# Nanobody designs against thiol reductase thioredoxin from Sneathia

Target sequence: MTNYEEYLKFGSDSDKEKQVQMLKEINISSKYTDIIKSISSEKNLLIFAEPFCPDCRILVAIVERIRALNPNGINVEYLSREKNFGKLNMLSSDNRIPCVFRVDGIKIKKILEEYPSELEVTDEVKKEYREGKYTDLIIKVLLNALKSE

Starting nanobody, numbered sequentially along the chain: QVQLVESGGGSVQAGGSLRLSCAASGNTLSAYLMGWFRQAPGKEREGVAALNGLLSSTYYADSVKGRFTVSLDNAKNTVYLQMNSLKPEDTALYYCAAGKLYDGSGSNPFDGFNYWGQGTQVTVSA

Structure prediction before any mutation:
């Protein structure tokens, strides 16, 4: 299983430093803490991401903060696009990263491709996204997927 | 579109074994969830075993767990159902089925199959 520590090795040392800094900087509202801790059954996420990608760095920072609050209930596996293109091509619409899937035994549910579907993506929205301004929206998308049956 | 053809059905005494095959054409099996279903006379069709070839994961109905094994041969584009320790209650028409790789988390593992074979009869005598 490829965890966050292995994910950091997918990119350069510079990419790793940017990812680690984003994890420190991302601001997660305390209002989600009880909800995250309440996830009672084991939930598995499969995430295609690479540290060179600024959109991936935001998503991964949020995911790792959520996982840290419920490490027994939330498992995450990271796959690089470079080494897993065949899987990404079969599961995604356009091979863009990040992609988040929930895995439940033999079943796979697509949670997120690149950006939350609620966003009308413009250059300004992308800039704000990479600054962490859509963190609450991303958390809500992830929690909706993690709490559903 | 994928097309599925089952084979390997027949008659066997209780305690015996059979192996069912499902050959696929029109697409590769790694692009699908694969499943085996069965229908006994007067009963609703039920899921028996399922396989996600991309994840190499399997699921079994409680009634067959430990006795049946589903497997995939990518080179032959064929899924198998090995049935051991057969019981009269296993008598049914067995279907191979395929569905999309994605589905909702927590849903019934036997939902979402859209492509079906014609079926092969398995009869287990006491």

Nothing was measured in the lab; every structure and every outcome was computed.

## CDR1

The first design, S30I+L33K, came back with predicted affinity far below that of the start. The binder's Ser30 had only grazed the target's Met90, while its Leu33 had rested against target Ile106 and Lys107. The edited binder could not be placed reliably. A positive charge beside Lys107 may have been unfavorable, but the two edits could not be separated, and the start remained the working design.

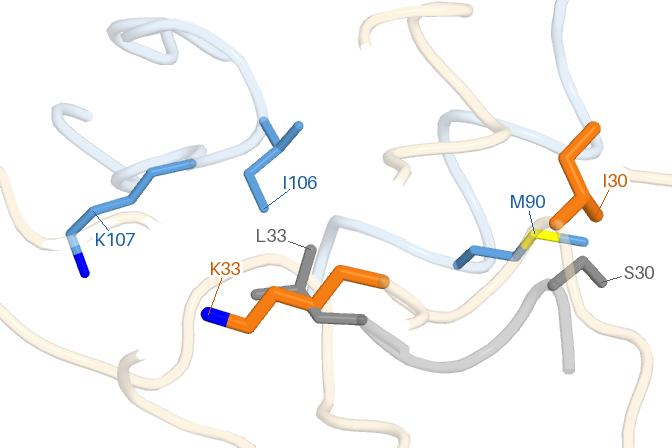
S30I+L33K near target Met90, Ile106 and Lys107, with old side chains gray, new ones orange and target residues blue. The close-ups each come from a single predicted structure, whose polar contacts are dashed; a bond that most other predictions lack is treated as absent in the text.

Taken on its own, L33F was predicted to disfavor binding strongly. Phenylalanine kept the hydrophobic character of the binder's Leu33, yet no dependable pose emerged. The space beside target Ile106 and Lys107 may have suited a compact aliphatic group better than a broad, rigid ring.

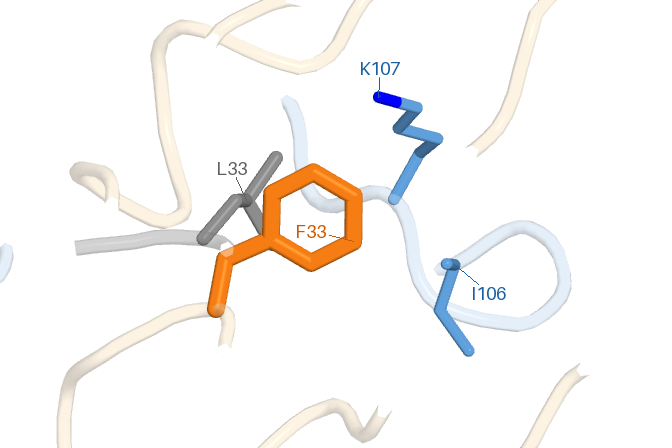
L33F beside target Ile106 and Lys107.

## CDR3 and the target's strands

G104W left the binder's predicted hold on the target about as it was. The binder's Gly104 had brushed target Lys109, and the tryptophan lay against target Lys107 instead. The large ring found a contact without an evident net benefit, and the edit was not kept.

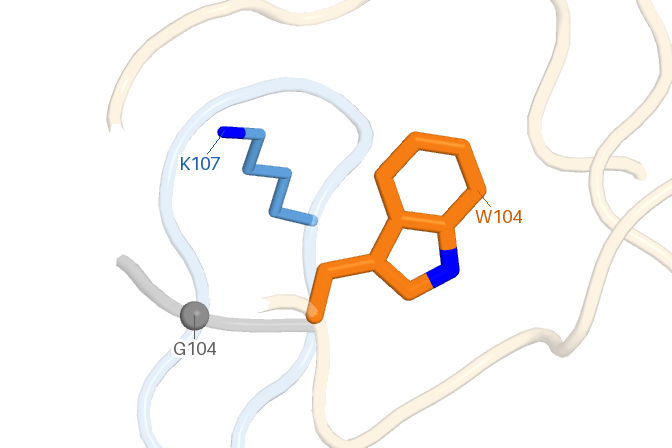
G104W near target Lys107, with the old binder laid onto the new pose.

Y102F, within CDR3, favored binding in the model. The binder's Tyr102 had packed against target Ile108 alone, whereas Phe102 also reached helical Leu91 and the strand residues Phe101, Lys109 and Lys110. Burying a hydroxyl is costly without a hydrogen-bond partner, so removing it probably let the ring settle among hydrophobic side chains and the carbon stems of the lysines. Although binder Leu33 lost its contact with target Lys107, this became the working design.

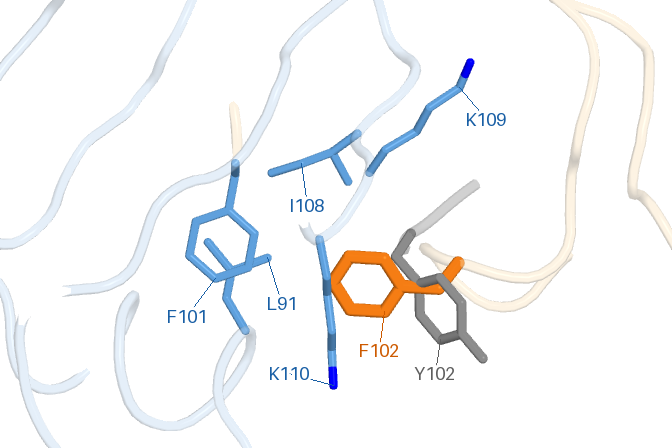
Y102F among target Leu91, Phe101, Ile108, Lys109 and Lys110.

The F102W edit seemed to hurt, lowering predicted affinity. The binder's Trp102 retained target Leu91, Ile108 and Lys110 but lost Phe101 and Lys109, while binder Leu33 regained target Lys107. The larger indole, with its polar NH, apparently fitted less well than a plain phenyl ring. Phe102 stayed.

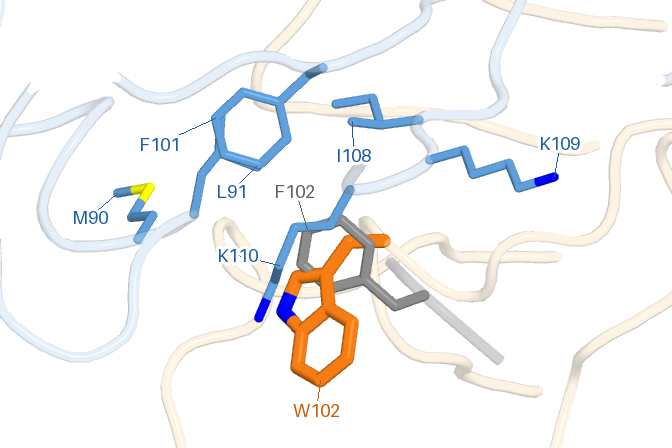
F102W with target Met90, Leu91, Phe101, Ile108, Lys109 and Lys110.

## Around the target's helix and loop

For S30G, predicted affinity was essentially flat. The binder's Ser30 packed against target Met90 in the working design, and glycine kept only a glancing contact. Elsewhere, binder Tyr59 came against target Ile106. The serine side chain seemed to contribute little, and the edit was not carried forward.

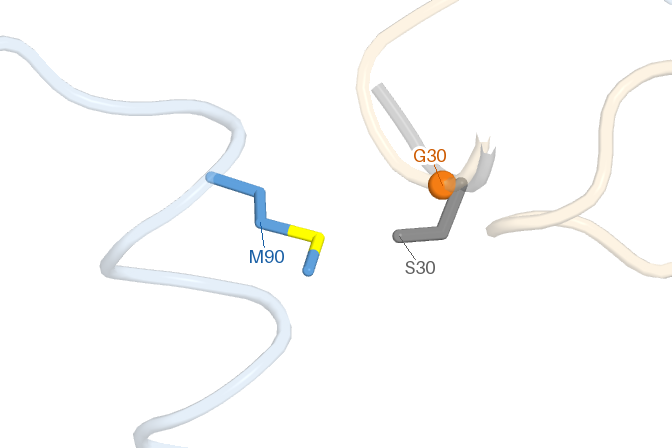
S30G next to target Met90.

Taken together, L54Y+L55I appeared to disfavor binding heavily in the prediction. In CDR2, the binder's Leu54 had lain along target Lys87, Met90 and Leu91, and its Leu55 against target Val103 and Ile108. The variant had no trustworthy pose. Tyrosine's bulk or isoleucine's branch near the backbone could have disturbed this fit, but neither was tested alone.

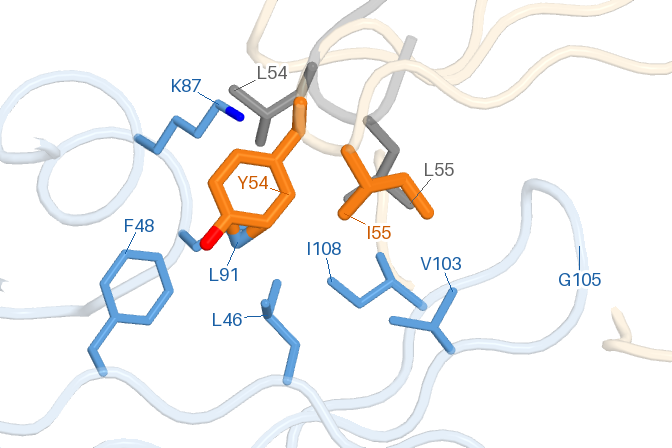
L54Y+L55I near target Lys87, Leu91, Val103 and Ile108.

G112E left the modelled hold much looser than that of the working design. The binder's Gly112 had just reached target Lys107, but the glutamate formed no salt bridge or other lasting target contact. Binder Leu54 lost target Met90 and binder Phe102 lost target Lys109, while binder Leu33 gained target Lys107. CDR3 may have needed glycine's small size or backbone freedom here.

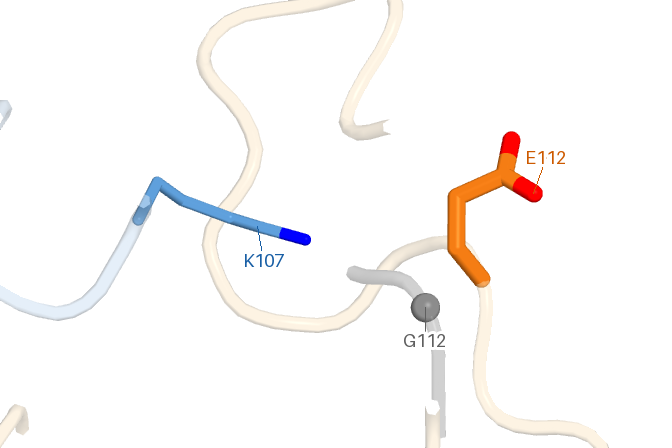
G112E near target Lys107.

N52V+G112W, spanning CDR2 and CDR3, strongly disfavored predicted binding. The binder's Asn52 had packed on target Ile106 and hydrogen-bonded to its backbone, a bond that valine's side chain cannot make. Tryptophan again displaced binder Gly112 from beside target Lys107. The model gave no firm placement, and either edit could have been responsible.

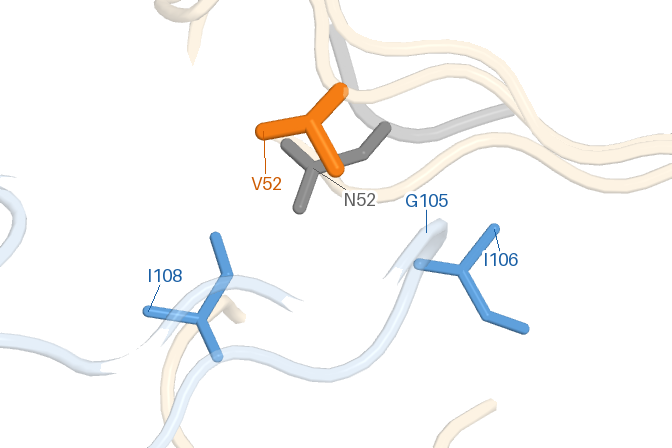
N52V near target Gly105, Ile106 and Ile108.

The S30N edit seemed to do little to predicted binding. The asparagine only skimmed target Met90, where the binder's Ser30 had packed, and binder Leu33 picked up target Lys107. As with glycine, weakening the Met90 contact carried no clear cost. The working design still held only Y102F.

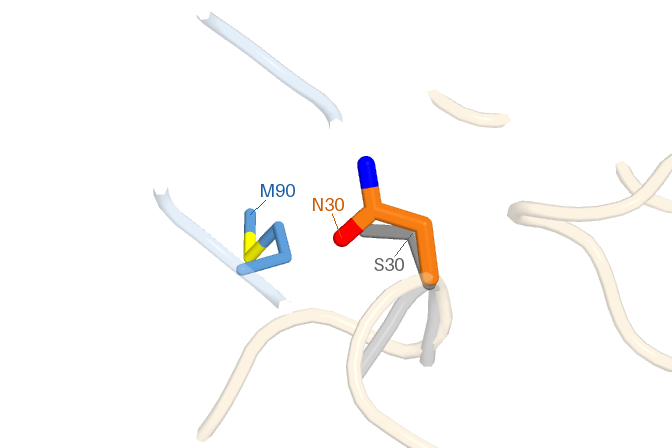
S30N next to target Met90.

With L54V+S57R, predicted affinity went up. The binder's shorter Val54 kept target Met90 and Leu91 but gave up Lys87. Its Arg57 preserved the serine's hydrogen bond to the backbone of target Gly105 and its packing on Ile106, and also reached target Val103. Arginine's long stem may have added useful packing, or valine may have sat more easily against the helix. Neither edit could be credited alone, and both entered the working design.

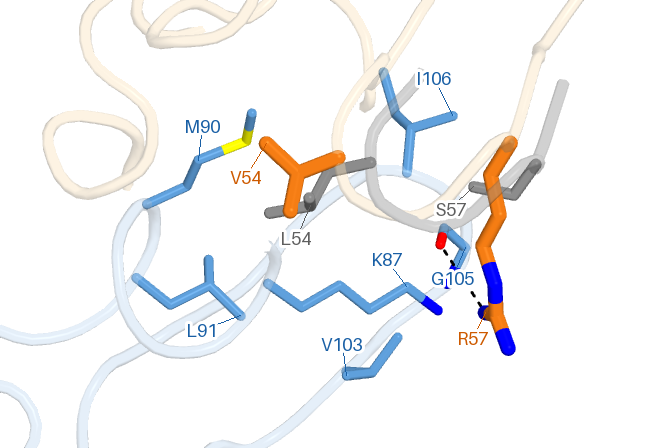
L54V+S57R with target Lys87, Met90, Leu91, Val103, Gly105 and Ile106.

## Along the target's strands and loop

By itself, G106F was predicted to favor binding. The binder's Gly106 had made only fleeting contact with target Lys109, while Phe106 spread across target Arg102, Val103, Asp104, Lys107, Ile108 and Lys109. New backbone hydrogen bonds joined binder Phe102 and Gly104 to target Lys109, and binder Ser105 to target Lys107, though binder Pro109 left target Ile106. The ring probably covered the nonpolar parts of these strand residues and helped seat CDR3 against them. The working design now included G106F.

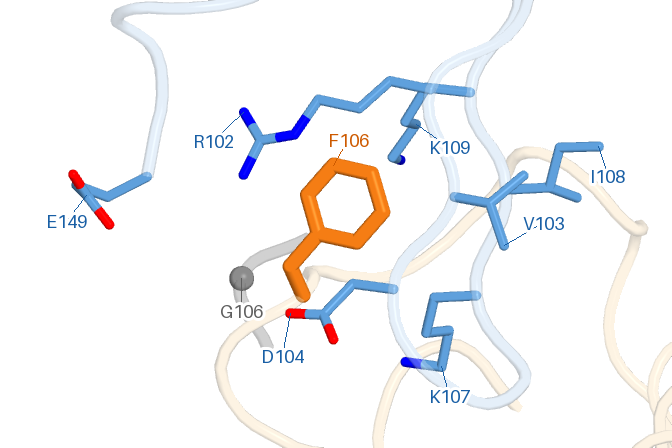
G106F across target Arg102, Val103, Asp104, Lys107, Ile108 and Lys109, with the old binder laid onto the new pose.

L33I left the computed hold roughly unchanged. The binder's Ile33 met target Ile106 and Lys107 just as leucine had, and binder Ser30 packed on target Met90. Set beside L33F, this suggested that aliphatic size mattered more here than the position of the branch. Leu33 was retained.

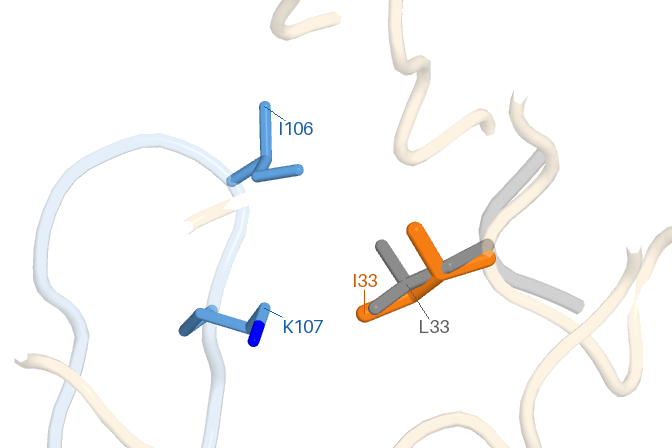
L33I beside target Ile106 and Lys107.

F102W+F106E, both in CDR3, sharply disfavored predicted binding. The binder's Trp102 kept the phenylalanine's packing partners this time but lost its backbone hydrogen bond to target Lys109. Binder Glu106 touched only Lys109 and formed no salt bridge, despite the basic residues nearby. The backbone bonds from binder Gly104, Ser105 and Asn108 also vanished, while binder Arg57 gained target Val103 and binder Pro109 regained target Ile106. Losing the ring at 106 plausibly unseated the loop, but F102W had already lowered predicted affinity alone and may have shared the blame.

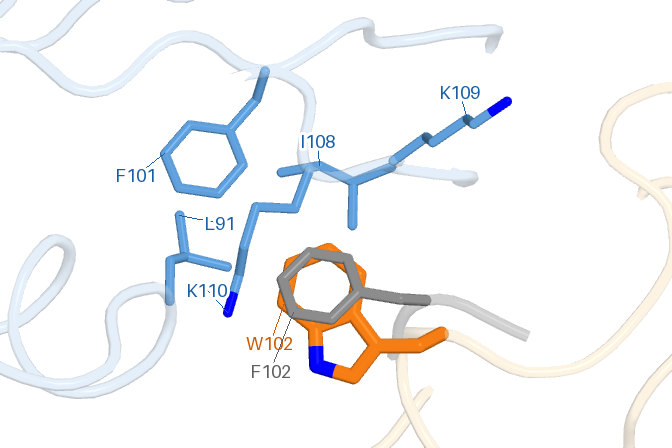
F102W among target Leu91, Phe101, Ile108, Lys109 and Lys110.

The L55R edit seemed to hurt predicted binding badly. The binder's Leu55 had nestled against target Val103 and Ile108, and with arginine there the complex could not be modelled with confidence. A long, charged side chain was probably too costly to bury against these hydrophobic residues.

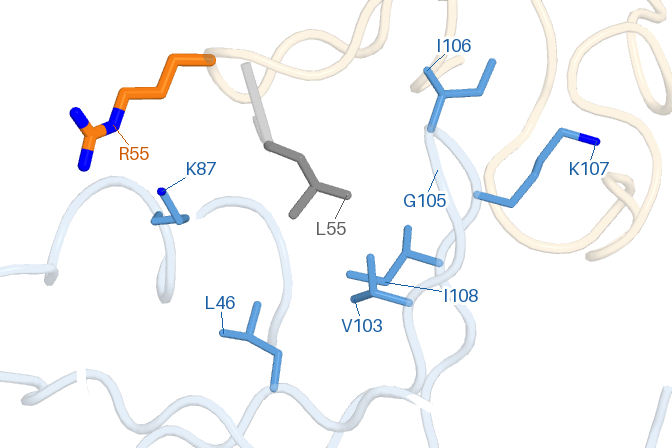
L55R near target Val103 and Ile108, with the variant laid onto the earlier design's pose.

For F106R, predicted affinity fell steeply. The binder's Phe106 had covered the target's strands from Arg102 to Lys109, whereas the arginine variant yielded no reliable pose. Repulsion from target Arg102, Lys107 and Lys109 was possible, but glutamate had also fared poorly here, albeit alongside another edit. Loss of the uncharged ring was the simpler explanation for both.

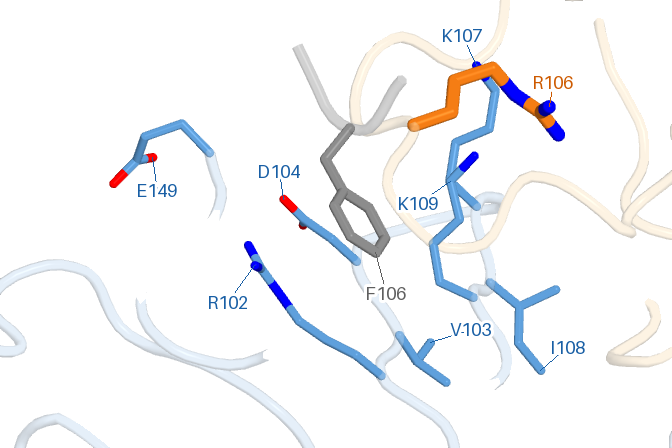
F106R near target Arg102, Asp104, Lys107 and Lys109, with the variant laid onto the earlier design's pose.

## What the target wants from a binder

The best design carried L54V+S57R+Y102F+G106F. It was predicted to bind far better than the start, with a confidently modelled interface.

Final sequence: QVQLVESGGGSVQAGGSLRLSCAASGNTLSAYLMGWFRQAPGKEREGVAALNGVLSRTYYADSVKGRFTVSLDNAKNTVYLQMNSLKPEDTALYYCAAGKLFDGSFSNPFDGFNYWGQGTQVTVSA

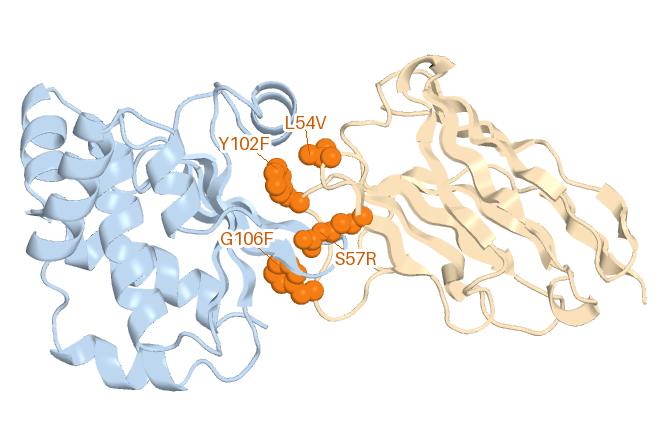
The whole final complex, with the target pale blue, the binder pale orange and side chains that differ from the start as orange spheres.

The predictions favored phenylalanine at two CDR3 positions: binder 102, against target Leu91, Phe101 and Ile108 through Lys110, and binder 106, across the strands flanking the target's Gly105–Ile106 loop. Backbone hydrogen bonds to target Lys107 and Lys109 accompanied these rings, along with a salt bridge from binder Asp111 to Lys107.

Elsewhere they favored compact aliphatic side chains on the binder: leucine or isoleucine at 33 against target Ile106 and Lys107, and leucine at 55 against target Val103 and Ile108. Binder Val54, on the target's helix, and Arg57, at its loop, were supported only as a pair. Binder Asn52 bonded to that loop's backbone, though its importance was never isolated. Binder position 30 tolerated glycine or asparagine, and 104 tolerated tryptophan before Phe106 was introduced, all without gain.

The predictions argued against phenylalanine at binder position 33, tyrosine or tryptophan at 102, charge at 55 or 106, and replacing Gly112. Although the site was rich in lysine, neither added glutamate formed a salt bridge, and the models favored well-fitted nonpolar packing backed by main-chain hydrogen bonds.